# Reshaping a minibinder against a flavodoxin-like fold

The target is a flavodoxin-like fold domain-containing protein from Euteleosteomorpha, possibly just one domain of it: MALLKFIFESLIVYAHQSSGSFNAAAKNAAVEVLTARGCTVEVSDLYAMSFKATATAEDIKGDLKNADNFCYLDDSKLAWEQGKLSDDITKEQAKLAEADLVIFQFPMYWFSVPGILKGWLDRVLTNGFAFSQEKPYSLETFKVRGQ

The starting binder has 68 residues: EWEEVLRFRYPDMEIKIFKARDPDDGEWIIMVISLDFDDDDEDEERMLEALRDAVLLALDLLEDHRRR

In silico complex, binder last:
């Protein structure tokens, strides 16, 4: 008998350095609400994780398919298909793949995402994994500008 | 494709909720919370309550989708 009990999995991608600020309080409030509703909560605290913000060839394990013409977008897509992405990337992809709700929480500096969050988007949302091609960096397209 | 379904705007905080339709997997809910860096905002409790309400709304949207 199928039971329509909804237990959602959530991921908070938190990109703020301060531990005692309003940003921290907002993250804690989101965790509290989600937990009270019985949801699982994963938090990717990018600064606490020292998450690498630069998309480089080091994100790919082993030998590159075309080492004399490295292209991050193409080579990372192939690496994702082959299971050769670095562990920090694949751990984030697993969190995202399991999530029903994704929360991006960051300070708005100069009408832009923080660099560490941009790095997360660049490295984790690999072309093959994310599927989305209708907008460049789909999360960036709708975050601030609303369009 | 992404559809914005909710936007809260405060002087120091903006919350947006998006629905995304995946032809194979159905709908995702993505909440984007952008906050000013200024920690001296007098309206912190009000903004925290709005954030809690927004999270609850996102969960309600997920429940509506799963019932289909």
């Amino acid at each position: 008998m199928a039971l329509l009990k909804f237990i959602f999995e959530s991921l908070i991608v938190y990109a703020h350095q301060s531990s005692g600020s309003f940003n921290a309080a907002a993250k804690n409030a989101a965790v509290e609400v989600l937990t009270a509703r019985g949801c699982t909560v994963e938090v990717s605290d990018l600064y606490a994780m020292s998450f690498k913000a630069t998309a480089t060839a080091e994100d790919i394990k082993g030998d590159l398919k075309n080492a004399d013409n490295f292209c991050y977008l193409d080579d990372s897509k192939l690496a994702w298909e082959q299971g050769k992405l670095s562990d920090d990337i694949t751990k984030e992809q697993a969190k995202l793949a399991e999530a029903d709700l994704v929360i991006f929480q960051f300070p708005m500096y100069w009408f832009s995402v923080p660099g560490i969050l941009k790095g997360w988007l660049d490295r984790v949302l690999t072309n093959g994994f994310a599927f989305s091609q209708e907008k460049p960096y789909s999360l960036e397209t709708f975050k601030v500008r609303g369009q | 494709e992404w559809e914005e379904v909710l936007r809260f705007r405060y002087p120091d905080m903006e919350i947006k909720i998006f629905k995304a339709r995946d032809p194979d997997d159905g709908e995702w809910i993505i909440m984007v919370i952008s906050l000013d860096f200024d920690d001296d905002d007098e309206d912190e409790e009000r903004m925290l309550e709005a954030l809690r309400d927004a999270v609850l709304l996102a969960l309600d949207l997920l429940e509506d989708h799963r019932r289909r």

The binder's third strand pairs with the target's strand around Val102 to Phe106. Its helix lies along the target helix spanning Phe22 to Arg37, then reaches target Phe8. All structures here are computed, and each change's effect is inferred from a model's assessment of the interface rather than measured.

Each step modifies the running best, initially the starting binder. Replaced residues always belong to the binder, and the partners they touch belong to the target.

## The paired strand and the helix

Problem 1: Ile33, in the paired strand, rests against target Ile103 and Gln105, while loop residue Phe37 has no lasting partner. What do Ile33→Phe and Phe37→Ala do?

Solution: They are predicted to be neutral and are dropped. Phe33 loses Ile103 but retains backbone hydrogen bonds to Phe104 and Phe106, which may explain the tolerance.

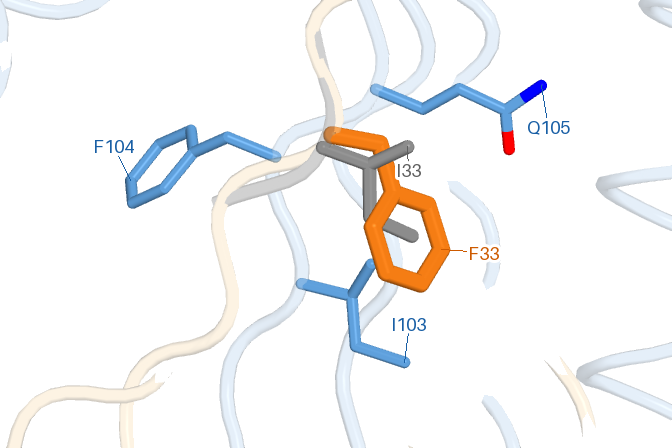
Ile33→Phe beside target Ile103, Phe104 and Gln105, with the old side chain gray, the new one orange and target residues blue. These views use one predicted model apiece and draw its polar contacts as dashes; the text follows the consensus of the predictions, so the two can differ.

Problem 2: On the helix, Leu56 touches target Val33 and Arg37, and Leu59 sits among Phe8, Leu34, Arg37 and Cys39. How do Leu56→Trp and Leu59→Gln fare?

Solution: Predicted binding hardly changes, so the running best stays. Trp56 adds a backbone hydrogen bond to Arg37, perhaps offsetting polar Gln59's loss of Phe8 and Leu34.

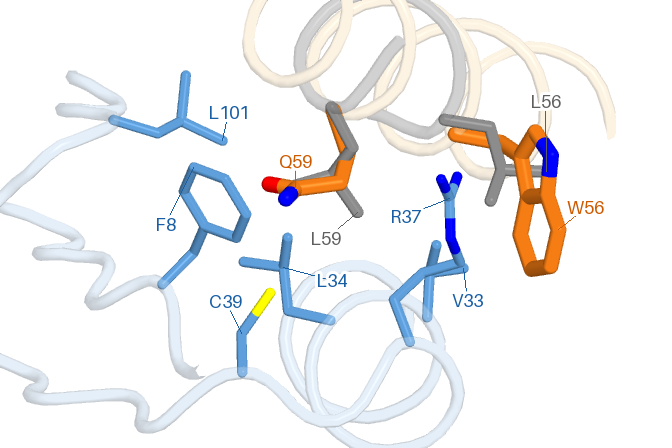
Leu56→Trp and Leu59→Gln with target Phe8, Val33, Leu34 and Arg37.

Problem 3: Leu62 touches target Phe8 and Asp100, a turn beyond Leu59's hydrophobic cluster; second-strand Phe18 lacks a regular partner. What follows from Phe18→Leu, Leu59→Pro and Leu62→Met?

Solution: The trio is predicted to destabilize the complex and is discarded. The binder cannot be placed reliably. Proline, lacking the backbone hydrogen a helix needs, is a plausible cause.

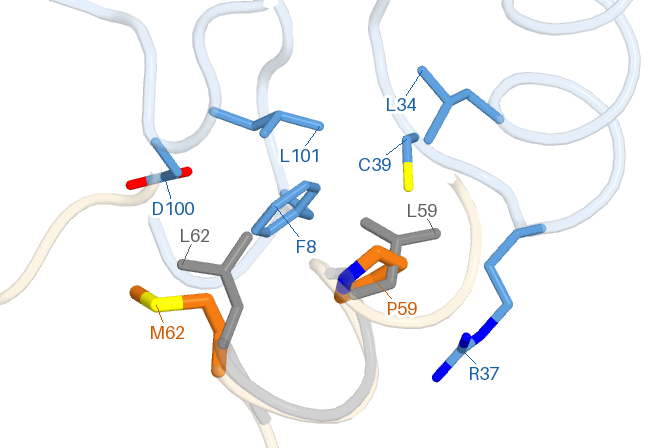
Leu59→Pro and Leu62→Met with target Phe8, Leu34 and Asp100.

Problem 4: Strand residue Val32 meets target Phe106 and Phe142, while loop residue Gly26 makes no consistent contact. What about Gly26→Lys with Val32→Ile?

Solution: Little difference is expected, and neither is kept. Lys26 hydrogen-bonds to Ala99's backbone, while Ile32 trades Phe142 for Leu139, apparently an even hydrophobic exchange.

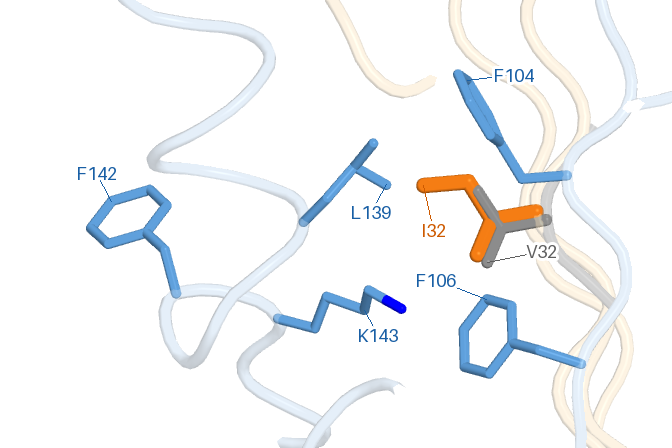
Val32→Ile with target Phe106, Leu139 and Phe142.

Problem 5: Helix residue Leu48 nestles against target Phe22, Ala25 and Ala26, and Leu62 against Phe8 and Asp100. What happens with Leu48→Tyr and Leu62→Ile?

Solution: This pair is expected to hurt and is rejected. No reliable arrangement emerges. Tyrosine may be too bulky where the helices meet, though Ile62 could share responsibility.

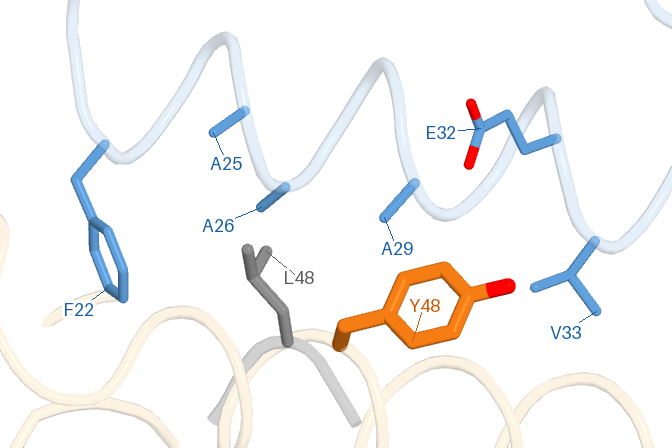
Leu48→Tyr facing target Phe22, Ala25 and Ala26.

## Around target Phe22 and along the strand

Problem 6: First-strand Trp2 touches target Ser138, and helix residue Met47 leans on Phe22. How do Trp2→Met and Met47→Gln compare?

Solution: Together they are predicted to improve binding, and both carry forward. Met2 only grazes Pro136, and Gln47 keeps Phe22. Binder Ile30 gains target Tyr137 and binder Asp38 settles against target His16, so the benefit may be indirect.

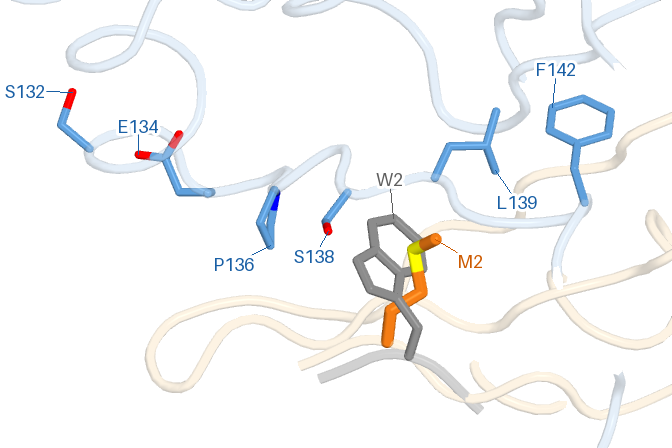
Trp2→Met near target Pro136, Ser138 and Leu139.

Problem 7: Second-strand Lys16 hydrogen-bonds to the backbone of target Thr141. Leu35, ending the paired strand, touches Phe22 and Asn23. What do Lys16→Arg and Leu35→Val bring?

Solution: They are predicted to stabilize the complex and join the running best. Arg16 brushes Phe142, while Val35 preserves leucine's contacts, including backbone bonds to Phe106 and Met108. Valine's preference for strands may contribute.

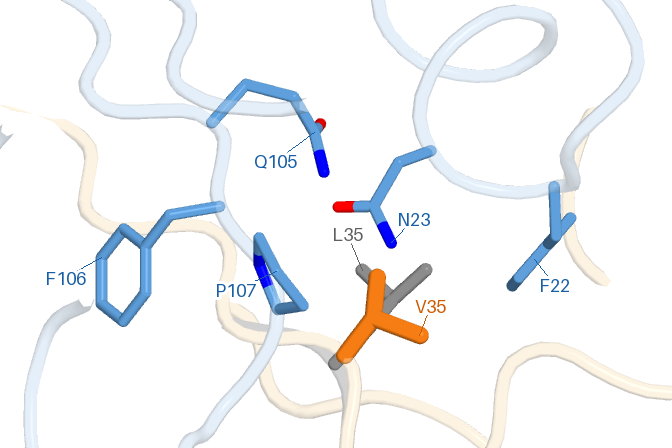
Leu35→Val with target Phe22, Asn23 and Phe106.

Problem 8: Loop residue Asp38 hydrogen-bonds to target His16, Asn23 and the Phe22 backbone; Leu62 still meets Phe8 and Asp100. What comes of Asp38→Glu and Leu62→Phe?

Solution: The pair is predicted to diminish binding sharply and is dropped. Glu38 loses His16 but lies against Phe22. Phe62 keeps leucine's partners, yet binder Arg66 loses target Phe8, suggesting that the ring crowds this corner.

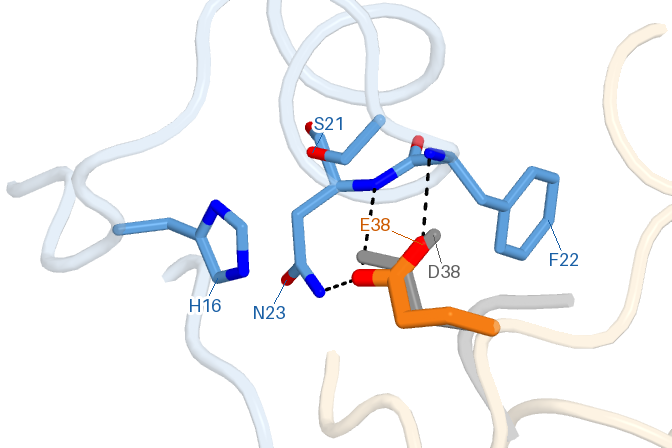
Asp38→Glu with target His16, Ser21, Phe22 and Asn23.

Problem 9: Strand residue Met31 contacts target Leu101 and Ile103, with backbone bonds to Val102 and Phe104. Leu56 touches Val33 and Arg37. What about Met31→Ser plus Leu56→Trp?

Solution: The predicted effect is deleterious, so neither stays. The binder shifts, and Ser31 merely skims Val102 and Phe104. Trp56 repeats its contacts from neutral step 2, making the loss of methionine's hydrophobic bulk the likelier cause.

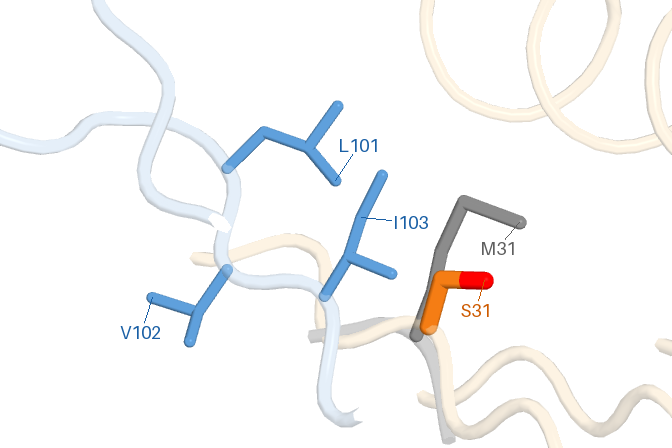
Met31→Ser beside target Leu101, Val102 and Ile103.

Problem 10: Asp38 bonds to target His16, Phe22 and Asn23, and helix residue Glu44 rests on Phe22. How does Asp38→Glu fare alongside Glu44→Gln?

Solution: This combination is expected to help and is adopted. Glu38 touches Ser21 and hydrogen-bonds to Asn23 and the backbones of Phe22 and Asn23. Gln44 keeps Phe22 while shedding a charge. The longer acid may cap the target helix, and Phe62 now looks the likelier liability in step 8.

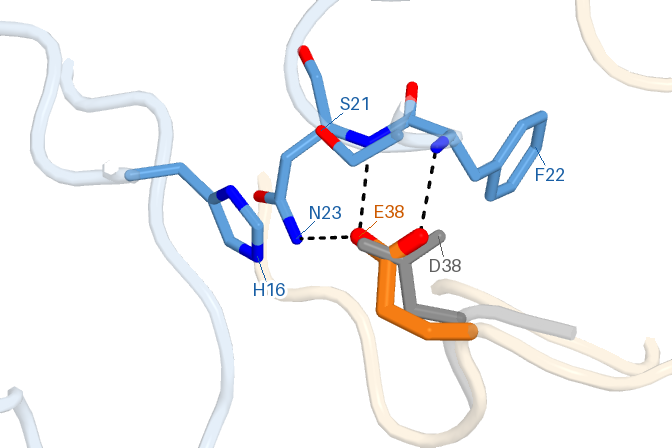
Asp38→Glu among target His16, Ser21, Phe22 and Asn23.

Problem 11: Val35 touches target Phe22 and Asn23, Gln44 touches Phe22, and helix residue Glu63 meets Phe6 and Phe8. What do Val35→Met, Gln44→Tyr and Glu63→Met do?

Solution: They are predicted to impair binding and are set aside. Met35 adds Gln105, Tyr44 adds Ala25, and Met63 loses Phe6. Binder Glu38 loses contacts with target Ser21 and Phe22, perhaps displaced by larger neighbours.

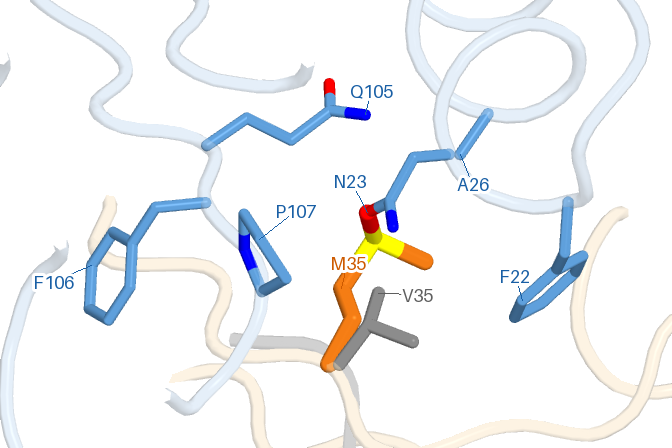
Val35→Met with target Phe22, Asn23 and Gln105.

## The loops and the rim of the interface

Problem 12: Gly26 has no regular partner, and Leu62 lies against target Phe8 and Asp100. What results from Gly26→Lys with Leu62→Val?

Solution: The pair is expected to hurt, leaving the running best unchanged. Lys26 bonds to the backbones of Ala97 and Ala99, and Val62 keeps both partners. These local contacts do not explain the decline, though binder Met2 and Arg16 both lose target Thr141.

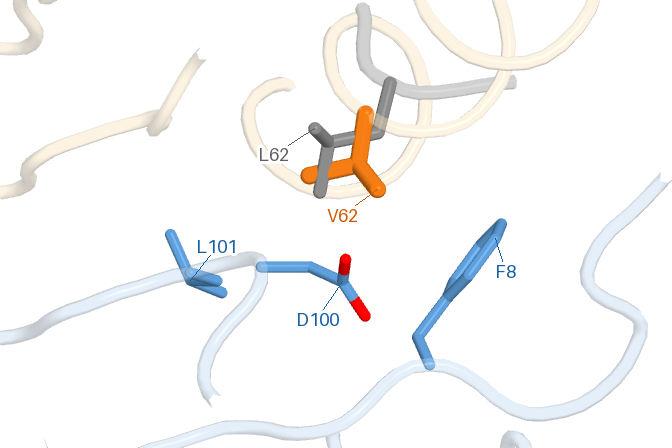
Leu62→Val with target Phe8, Asp100 and Leu101.

Problem 13: Neither terminal Glu1 nor Gly26 consistently touches the target. What happens with Glu1→Ser and Gly26→Lys?

Solution: The replacements are predicted to boost binding, and both are kept. Neither gains a lasting partner, so direct contacts offer no explanation. Elsewhere, binder Trp28, Ile30 and Val32 gain target Val144, Phe142 and Leu139 respectively, while other contacts lapse.

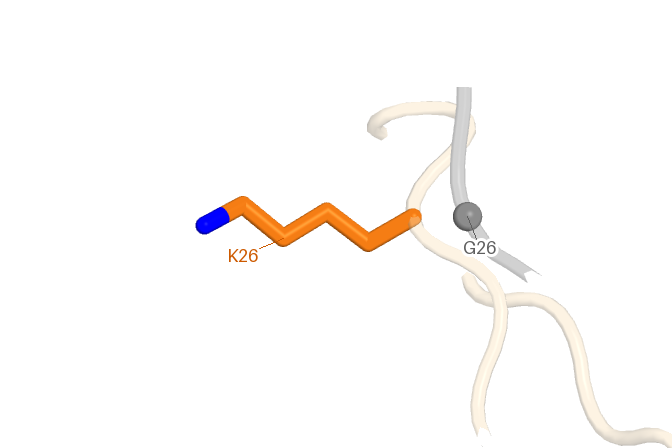
Gly26→Lys, with no target residue near enough to draw.

Problem 14: Second-strand Ala20 grazes target Phe142, and Val32 now meets Phe106 and Leu139. How do Ala20→Val and Val32→Ile fare?

Solution: They are predicted to be neutral and are left behind. Val20 brushes Lys135, and Ile32 swaps Leu139 for Phe142. As in step 4, Phe106 stays covered and the extra carbon seems to add little.

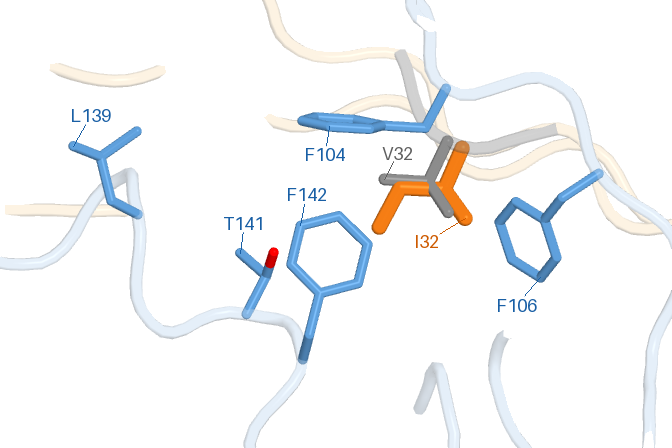
Val32→Ile among target Phe106, Leu139 and Phe142.

Problem 15: Loop residue Asp36 lightly touches target Met108, and Gln44 rests on Phe22. What follows from Asp36→Ala and Gln44→Lys?

Solution: The changes are predicted to destabilize the complex, and neither survives. Both positions keep their partners. Binder Leu6 and Tyr10 gain target Phe111, while binder Asp12 loses target Phe22 and binder Trp28 loses target Asp100 and Val144. This reshuffling leaves the cause unclear.

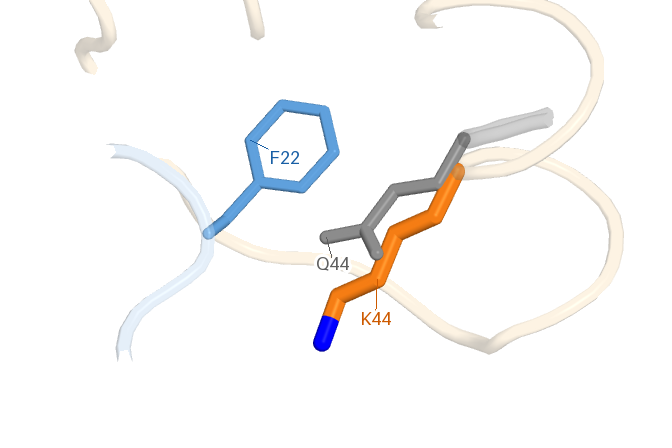
Gln44→Lys beside target Phe22.

Problem 16: Arg16 currently has no lasting contact, and Glu63 touches target Phe8. What about Arg16→Gln and Glu63→Asp?

Solution: No appreciable change is expected, so the running best stands. Gln16 skims Thr141, and Asp63 adds Leu4, Lys5 and bonds to the Lys5 and Phe6 backbones. Hydrophobic contacts lost at target Leu139, Phe142 and Val144 may cancel those gains.

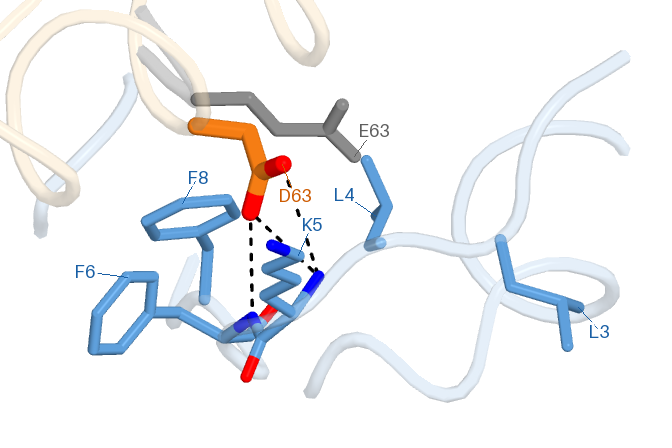
Glu63→Asp with target Leu4, Lys5, Phe6 and Phe8.

Problem 17: Loop residue Glu27 lacks a regular partner, Leu56 touches target Val33 and Arg37, and Leu62 meets Phe8 and Asp100. What do Glu27→Pro, Leu56→Asn and Leu62→Val do?

Solution: The trio is predicted to be beneficial and is retained. Pro27 meets Val102, Asn56 hydrogen-bonds to Arg37, and Val62 keeps Phe8. Binder Lys26 forms a salt bridge with target Asp100, despite approaching the target's positive Lys5. Proline may steady this loop, though no replacement is tested alone.

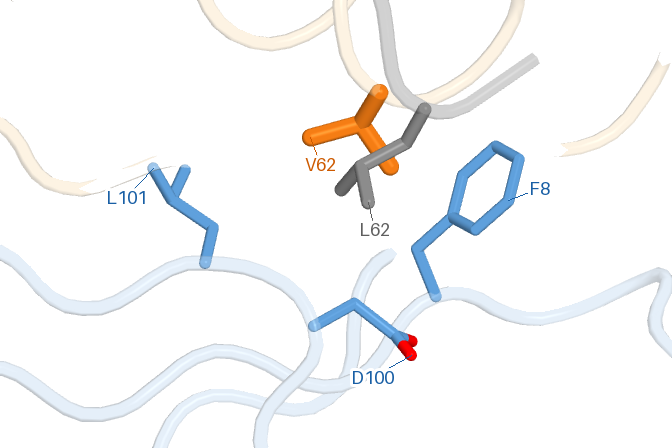
Leu62→Val beside target Phe8, Asp100 and Leu101.

## The whole interface

Step 17 yields the overall best, which also carries the replacements from steps 6, 7, 10 and 13. Together they are predicted to improve binding greatly over the start.

Its sequence is: SMEEVLRFRYPDMEIRIFKARDPDDKPWIIMVISVDFEDDDEDQERQLEALRDAVNLALDLVEDHRRR

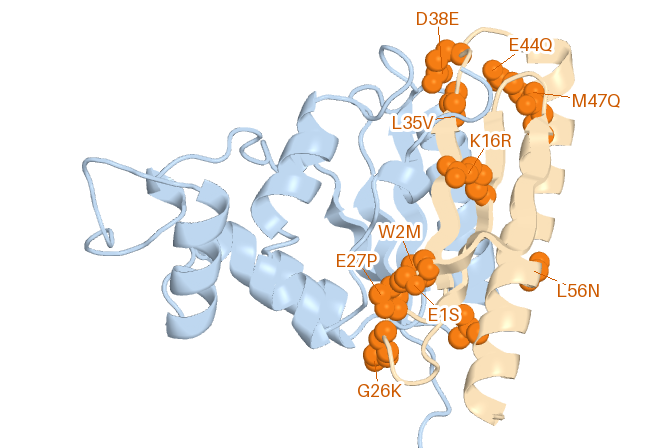
The final complex, with the target pale blue, the binder pale orange and side chains that differ from the start as orange spheres.

The predictions favor a binder strand, positions 29 to 35, whose backbone pairs with the target between Asp100 and Met108. It carries mostly hydrophobic side chains: methionine at 31, valine or isoleucine at 32, isoleucine or phenylalanine at 33, and compact valine at 35. On the helix, aliphatic Leu48, Leu51, Val55 and Leu59 cover the target's alanine-rich helix face through Leu34.

Around this core, the favored binder is more polar. Its Glu38 bonds to the start of the target helix, Gln44 and Gln47 flank target Phe22, and Asn56, Asp60 and Glu63 engage target Arg37. Its Lys26 and Pro27 reach target Asp100 and Val102.

The predictions argue against proline at binder position 59, serine at 31, aromatic rings at 48 or 62, and tyrosine or lysine at 44, although each was tried only alongside other replacements. They favor preserving the strand pairing and close helix packing over simply adding contacts at the rim.